Side-chain swaps in a minibinder against cysteine and histidine-rich protein 1

The starting design is a helical minibinder of 89 residues, modelled against cysteine and histidine-rich protein 1 from Heterotremata, or possibly one domain of that protein. Every structure here is computed, and every effect on binding comes from a prediction model's assessment of the interface, not from measurement.

Target sequence: MRRHSTVILSGVTFFSRPVHCQYSLLGCGWRGPHHEVNSHEQQCQHPNHSGAQVFSHLQRQAENVEEASKIFTQIMSVLSFEKITFNDLQLKPYRTDEFIHKLFYETSRFSALSYQWVIKARLNDNQKDPHLTCNRFITYQLIVKSKPSSPMVVHFMILRGPFGDMRVNPHICQFEFTESNTESPFFALPLPDSAECNKLLAARIIDFRLMMGMVTK

Starting binder sequence: SDEEYEERLIRFFERIVRRGSGRSELSPSLRRLIKELVRKMFERFSDKEAFVEFLLELFEQLERAAKSPNFDFEAFFERYIRRADEFRR

This is the structural model for those sequences.
Amino acid sequence: MRRHSTVILSGVTFFSRPVHCQYSLLGCGWRGPHHEVNSHEQQCQHPNHSGAQVFSHLQRQAENVEEASKIFTQIMSVLSFEKITFNDLQLKPYRTDEFIHKLFYETSRFSALSYQWVIKARLNDNQKDPHLTCNRFITYQLIVKSKPSSPMVVHFMILRGPFGDMRVNPHICQFEFTESNTESPFFALPLPDSAECNKLLAARIIDFRLMMGMVTK
Amino acid sequence: SDEEYEERLIRFFERIVRRGSGRSELSPSLRRLIKELVRKMFERFSDKEAFVEFLLELFEQLERAAKSPNFDFEAFFERYIRRADEFRR
Repeated sequence: MRRHSTVILSGVTFFSRPVHCQYSLLGCGWRGPHHEVNSHEQQCQHPNHSGAQVFSHLQRQAENVEEASKIFTQIMSVLSFEKITFNDLQLKPYRTDEFIHKLFYETSRFSALSYQWVIKARLNDNQKDPHLTCNRFITYQLIVKSKPSSPMVVHFMILRGPFGDMRVNPHICQFEFTESNTESPFFALPLPDSAECNKLLAARIIDFRLMMGMVTK
Repeated sequence: SDEEYEERLIRFFERIVRRGSGRSELSPSLRRLIKELVRKMFERFSDKEAFVEFLLELFEQLERAAKSPNFDFEAFFERYIRRADEFRR
């Protein structure tokens, strides 16, 4: 049984947008129903954090705002391209061993922008610091498989695929493809953390959507 | 400027809808809905992170919709206008 007057009197509820902790500026990530926020705030540890911890949080927030602004500007720039395509693709492993360091992926050939393409990806392991846990990450490259008639600058971005739940940060890459330069460098797949990378590795097949744009003038 | 960005986004949505419907012309009502959505996005999303998140979801859903035959684009844009109106900054 649900009481509408109680929902109105308590303001934002579970059926409405959650509220955040008053200490969110200090780094508290708590979000929940309005009627629970006072209880949380009484137990929140963020006011007791050191100045170094607060500074680190504020610095990270400033970096996130700057990054979001860059991505916004890049997306707006790409929207003026006359040739923009989207392709739903799967990275499938083609070499597997018991050690994750040698895991390689590729897509089937696909058509975009009147050319044929493949994406190759590989797992990377950054274990140079013995005091840190293994930080694994995936890199990928875009390869044109048909002959470019003239140099072309292609912008591309990996998005979550229609059948996947990959959490990926937006990031636009670009590369100039020519008859002699048919393979882009490897770019990092911009995953939010190593846990997301481990999730993708466990799934084996990585569903994604590729946005591609080409500057025509 | 925001006006220039609005125009680019409007043209982009119109291009996807034309491709998905197979028509070279959009109805006046659909054009108005596209313009309304874009203007509301710039009005409601002062936070660029929220703007990009909303935009990328819209890209995903619109591209899926454009592949369906006889898709109701007017209902689609009406739905997203309501979602933009309900966004809390």

The binder sits against a helical stretch of the target and the neighbouring strands. From its first helix, Tyr5, Leu9 and Phe12 cover target Phe72, Met76, Leu79 and Ile84, while Arg8 and Arg15 hydrogen-bond to the target backbone. Phe42, in the second helix, also meets Phe72. The third helix runs from Lys48, beside target Ala68 and Ser69, through Phe51, Val52, Leu56 and Phe59 to Glu63, beside target Phe86. Each mutant carries one swap made in the best design so far and is compared with that design.

Mutant 1. Leu56Lys replaces a leucine in the binder's third helix that rests against target Pro170. Modelled in complex with the target, the mutant is seemingly a weaker binder. The proline contact is lost, the lysine lies near target Arg209, and the binder shifts its position. Trading a nonpolar contact for two neighbouring positive charges is the likely cost, and Leu56 stays.

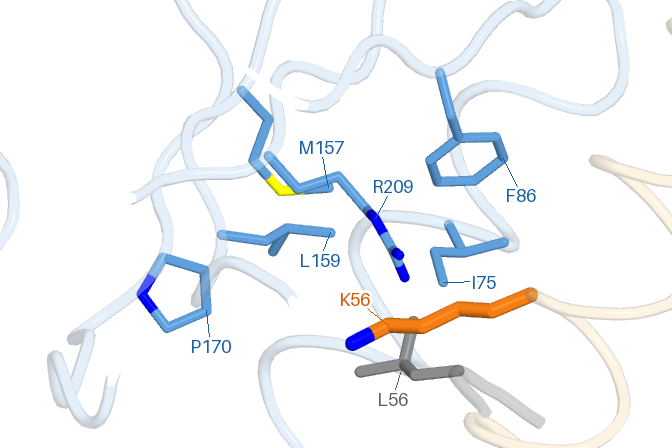
Leu56Lys near target Ile75, Leu159, Pro170 and Arg209, with the old side chain in gray, the new one in orange and target residues in blue. Dashes in these pictures mark polar contacts in a single prediction; some don't hold up in repeat predictions, and the text doesn't count them.

Mutant 2. Lys48Glu reverses the charge of a third-helix residue that lies against target Ala68, Ser69 and Phe72. The mutant is predicted to bind less tightly than the best design so far. Glutamate hydrogen-bonds to the side chain and backbone of Ser69 but leaves Ala68 and Phe72. Binder Leu9 and Val52 also lose their contacts with target Leu79 and Ile71. The new polar bonds apparently do not repay the lost packing, so the swap is dropped.

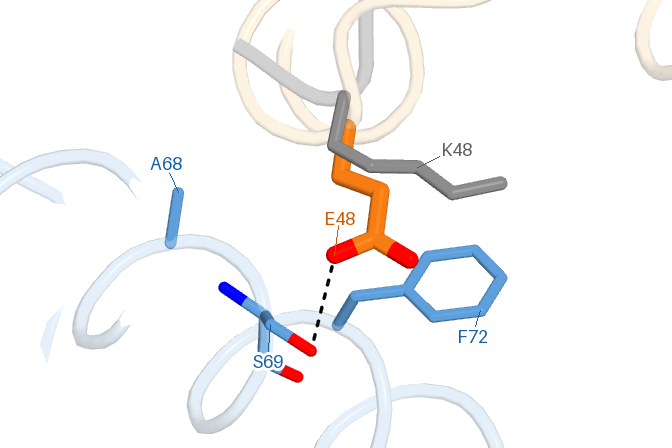
Lys48Glu with target Ala68, Ser69 and Phe72.

Mutant 3. Lys48Tyr puts an aromatic ring in place of the same lysine, over target Ala68, Ser69 and Phe72. When this swap is modelled, the complex is greatly destabilized. Tyrosine reaches the same target residues, although binder Leu9 comes away from target Leu79. So small a change in contacts does not explain so large an effect. Lys48 is kept.

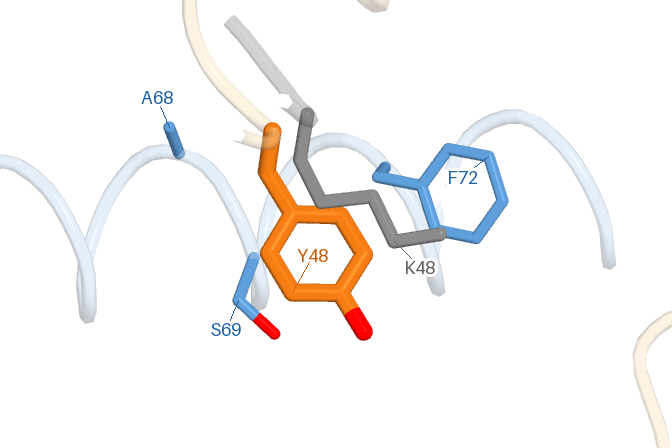
Lys48Tyr with target Ala68, Ser69 and Phe72.

Mutant 4. Tyr5Phe removes the hydroxyl from a first-helix ring that packs against target Phe72 and Met76. The prediction is a large reduction in binding. The model cannot place this mutant on the target with confidence, so its contacts cannot be interpreted. The hydroxyl may help to orient the ring, but no hydrogen bond to the target supports that idea. Tyr5 remains.

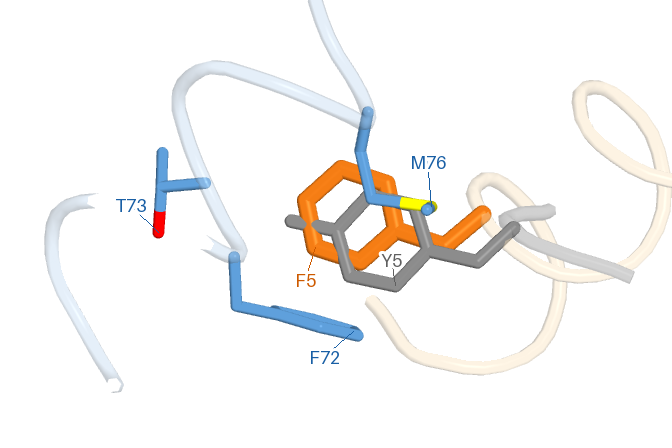
Tyr5Phe with target Phe72, Thr73 and Met76.

Mutant 5. Arg88Tyr alters the binder's C-terminal tail, where the arginine leans on target Arg17. Predicted affinity is essentially unchanged. The tyrosine finds no lasting partner, while binder Arg8 and Leu55 pick up contacts with target Leu79 and Ile75. The tail contact probably contributes little, and the swap is not carried forward.

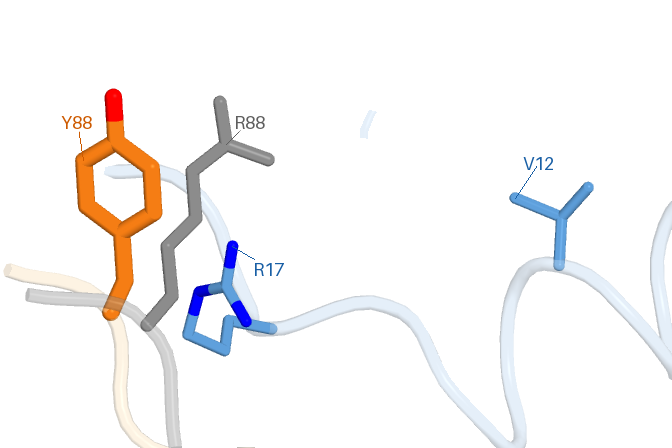
Arg88Tyr with target Val12 and Arg17.

Mutant 6. Arg64Thr shortens a third-helix side chain that only grazes target Pro162. Set against the best design so far, the mutant ranks higher for predicted binding. Threonine forms a hydrogen bond to target Arg209, although binder Leu9 loses touch with target Leu79. A small, neutral hydroxyl plausibly suits the neighbourhood of an arginine better than another positive charge does. This mutant becomes the best design so far.

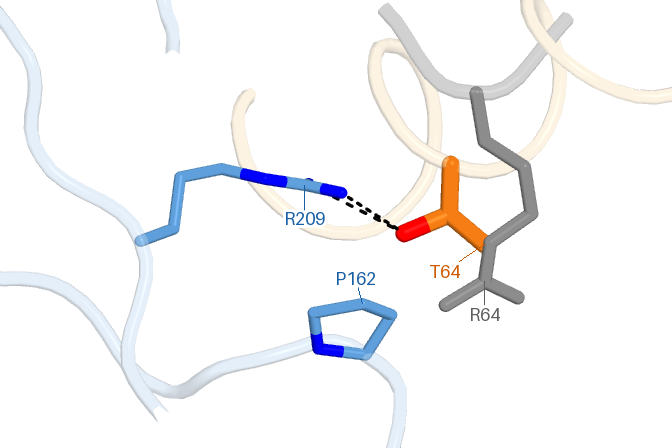
Arg64Thr with target Pro162 and Arg209.

Mutant 7. Thr64Leu puts a larger, nonpolar residue in place of the threonine bonded to target Arg209. In the modelled complex, this mutant appears to be a weaker binder. Leucine merely brushes Pro162 and Arg209, and the return of binder Leu9 to target Leu79 does not compensate. Neither arginine nor leucine makes the hydrogen bond, which suggests that threonine's advantage lies in that bond and not just in removing a charge. Thr64 is retained.

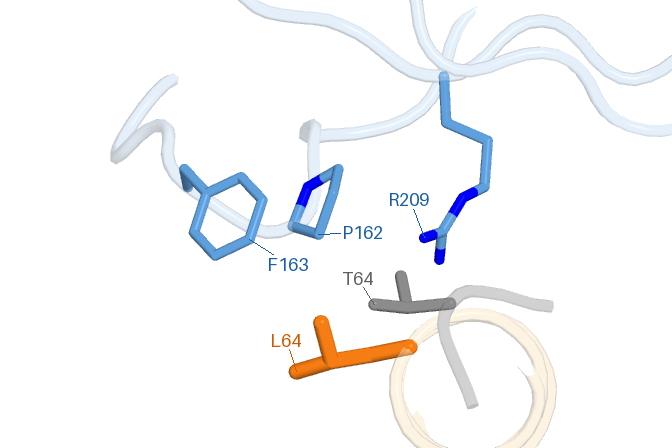
Thr64Leu with target Pro162, Phe163 and Arg209.

Mutant 8. Glu63Asp removes one methylene from a third-helix residue that lies against target Phe86. The resulting complex is predicted to hold together less tightly. Aspartate still meets Phe86, so the contacts offer no clear explanation. Its shorter reach or lower preference for helices may be responsible. Glu63 stays.

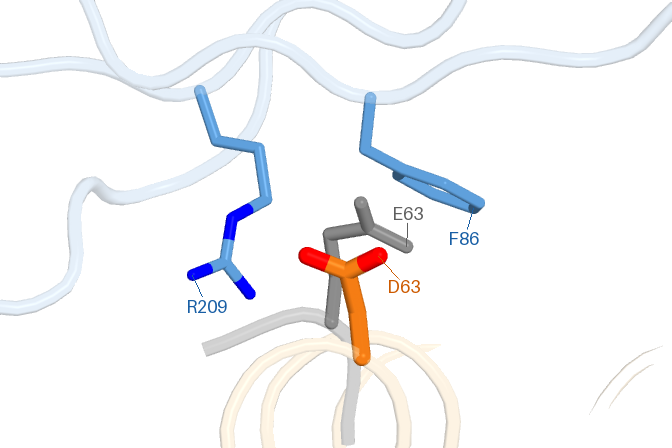
Glu63Asp with target Phe86 and Arg209.

Mutant 9. Leu55Phe enlarges a third-helix residue that makes only glancing contact with target Ile75 and Met76. Modelling the swap gives a less stable complex. The ring packs against Ile75 and Leu79, but binder Phe59 loses its own contact with Leu79. The added bulk seems to compete with a neighbour for the same surface, and Leu55 is kept.

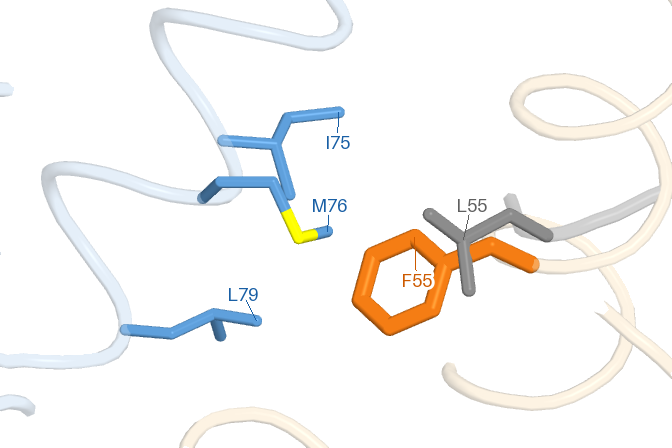
Leu55Phe with target Ile75, Met76 and Leu79.

Mutant 10. Lys48Leu places a branched, nonpolar side chain where lysine meets target Ala68, Ser69 and Phe72. The predicted effect is a sharp drop in binding. Leucine keeps those partners, but binder Val52 loses target Ile71 and binder Phe59 loses target Met211. The third helix may sit less well, although the contacts account only partly for the size of the drop. The swap is discarded.

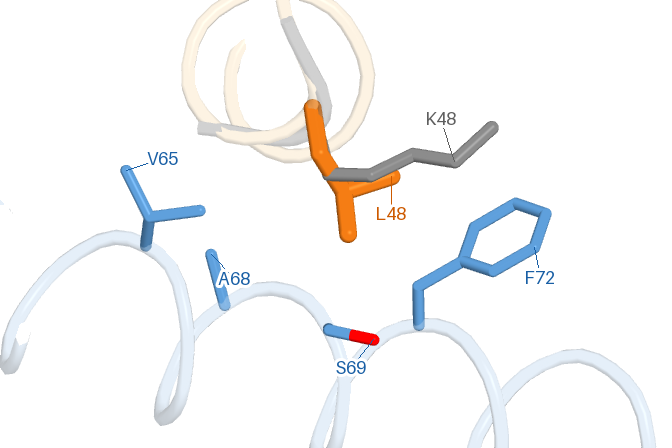
Lys48Leu with target Val65, Ala68, Ser69 and Phe72.

Mutant 11. Glu86Gln neutralizes a residue in the binder's fourth helix that rests on target Arg17. Computed affinity turns out about the same. Glutamine scarcely reaches Arg17, and elsewhere binder Leu9 regains target Leu79 while binder Phe12 loses target Phe86. As with the tail swap, contact with Arg17 appears to matter little. The best design so far is unchanged.

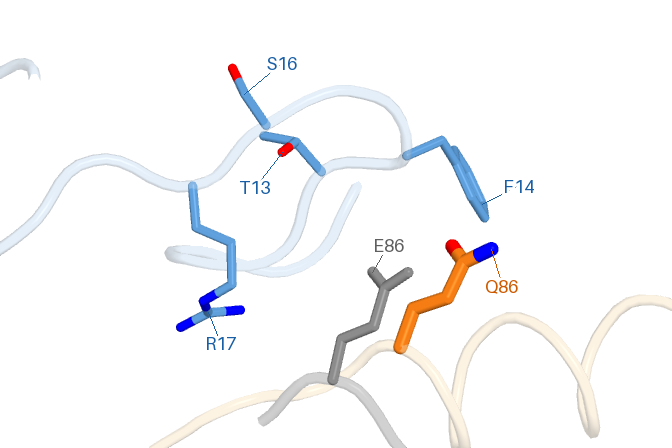
Glu86Gln with target Thr13, Phe14, Ser16 and Arg17.

Mutant 12. Lys48Tyr is now made in the design carrying Thr64, where the lysine still covers target Ala68, Ser69 and Phe72. The mutant ranks about level with the best design so far for predicted binding. Tyrosine keeps the same partners, and this time no contact is lost elsewhere. Binder Leu9 had already left target Leu79 in this background, which might bear on the contrast with mutant 3, but the cause is uncertain. Lys48 stays.

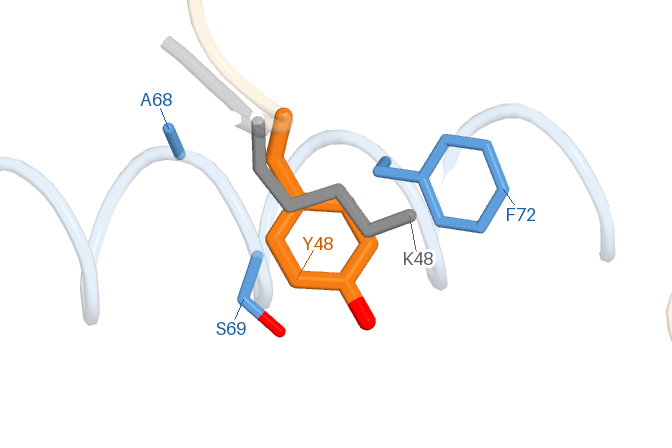
Lys48Tyr in the Thr64 background, with target Ala68, Ser69 and Phe72.

Mutant 13. Lys67Arg changes a residue at the end of the binder's third helix that forms a salt bridge with target Asp88 and lies near the positive charge of target Arg209. Modelled with the target, the mutant is seemingly a stronger binder. Arginine keeps the salt bridge and adds a hydrogen bond to the backbone of target Phe86, though it remains close to Arg209. Binder Glu60 meanwhile trades its salt bridge with target Arg160 for a hydrogen bond to the backbone of target Gly161. The gain probably reflects the guanidinium group's ability to donate hydrogen bonds in several directions. Arg67 is carried forward with Thr64.

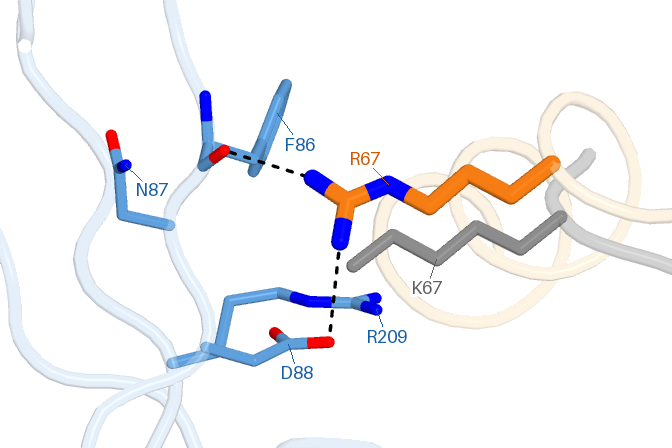
Lys67Arg with target Phe86, Asn87, Asp88 and Arg209.

Mutant 14. Glu60Asn shortens and neutralizes a third-helix residue that packs against target Leu159 and Arg160, hydrogen-bonds to the backbone of Arg160 and Gly161, and bonds to Arg209 through its own backbone. The mutant is predicted to bind more tightly than the best design so far. Asparagine gives up the Gly161 bond and the packing against Arg160, keeps the rest, and adds a side-chain hydrogen bond to Arg209. Binder Leu56 also gains contact with target Ile75 and Leu159. The compact amide, which can both donate and accept hydrogen bonds, may let the helix settle more snugly. Asn60 joins the best design so far.

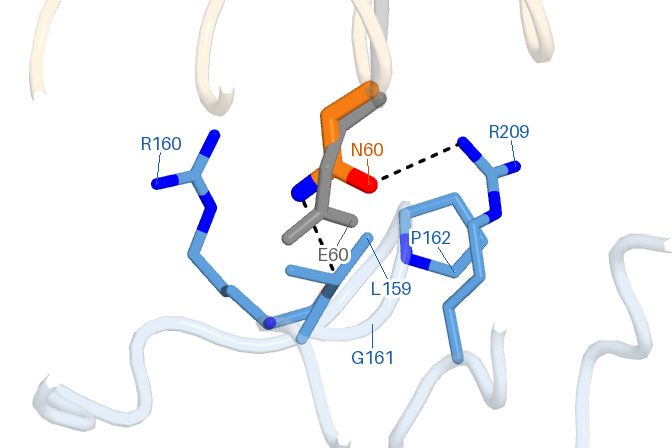
Glu60Asn with target Leu159, Arg160, Gly161 and Arg209.

Mutant 15. Val52Ile adds a carbon to a third-helix residue nestled among target Ile71, Phe72, Ile75 and Pro170. When the swap is modelled, the stability of the complex is little affected. Isoleucine also reaches target Ala68, but binder Leu56 and Phe59 lose target Ile75, and binder Lys48 loses target Ser69. The gain and losses appear to cancel, so Val52 remains.

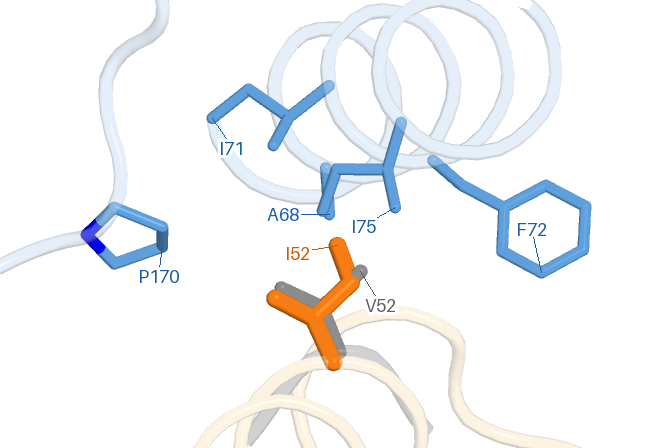
Val52Ile with target Ala68, Ile71, Phe72, Ile75 and Pro170.

Mutant 16. Ser68Ile changes a residue in the loop after the binder's third helix that has no consistent contact with the target. The swap is predicted to do essentially nothing to binding. Isoleucine finds no partner either, presumably because the position is out of the target's reach. It is not adopted.

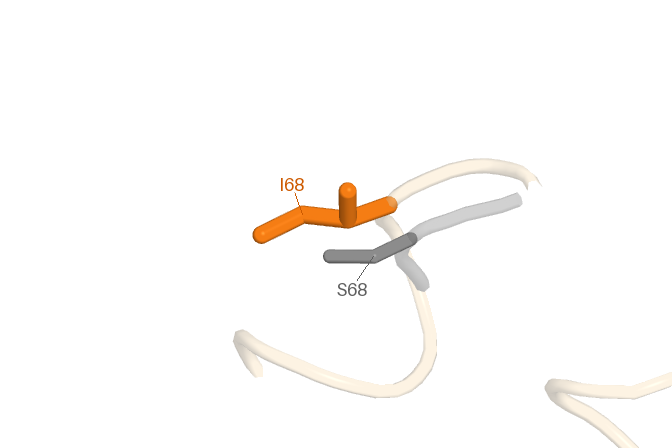
Ser68Ile, with no target residue near enough to be drawn.

Mutant 17. Glu86Gln is made again, in a design where this fourth-helix glutamate no longer keeps contact with the target. Predicted affinity is once more about the same. Glutamine only skims target Arg17, consistent with a peripheral position whose charge matters little. Glu86 is retained.

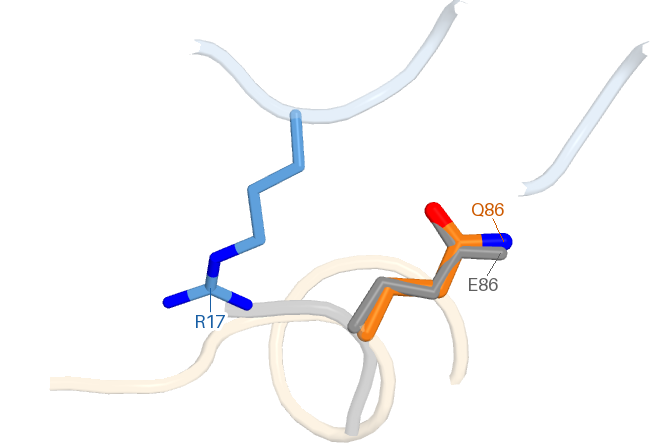
Glu86Gln in the Asn60, Thr64 and Arg67 background, with target Arg17.

The best design overall is mutant 14, which combines Glu60Asn, Arg64Thr and Lys67Arg. Its predicted binding is far better than that of the starting design, and its interface is modelled with confidence.

Final binder sequence: SDEEYEERLIRFFERIVRRGSGRSELSPSLRRLIKELVRKMFERFSDKEAFVEFLLELFNQLETAARSPNFDFEAFFERYIRRADEFRR

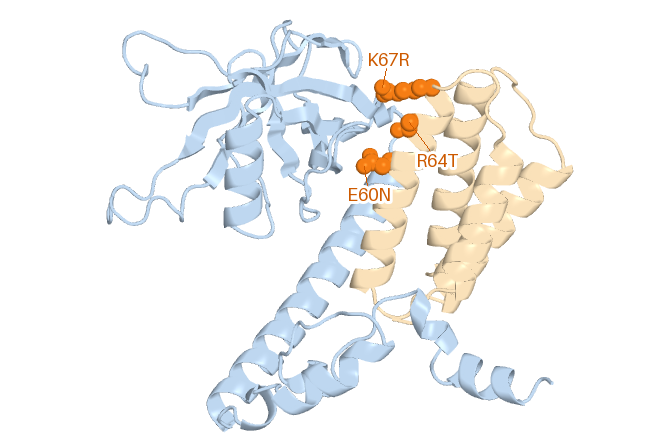
The whole final complex, with the target in pale blue, the binder in pale orange and the side chains that differ from the start as orange spheres.

For this target, the predictions favor a closely fitted nonpolar core with specific polar contacts beside it. Binder Tyr5, Leu9, Phe12, Phe42, Phe51, Val52, Leu56 and Phe59 cover a surface centred on target Phe72, Ile75 and Leu79. Position 5 is predicted to prefer tyrosine to phenylalanine, position 56 leucine to lysine, and position 55 leucine to a bulky ring, while position 52 accepts valine or isoleucine. At position 48, lysine is the safest choice, since glutamate and leucine lower predicted binding and tyrosine at best matches it.

The predicted gains all come from one face of the third helix. Target Arg209 is best met by small, neutral hydrogen-bonding side chains, asparagine at 60 and threonine at 64. Arginine at 67 pairs with target Asp88 and the backbone of target Phe86, and glutamate is favored over aspartate at 63. In the final model, binder Glu57 also forms a salt bridge with target Arg160. The predictions argue against lysine at 56, arginine or leucine at 64, and added bulk that displaces neighbouring contacts. The swaps tried at binder positions 68, 86 and 88 offer no predicted benefit.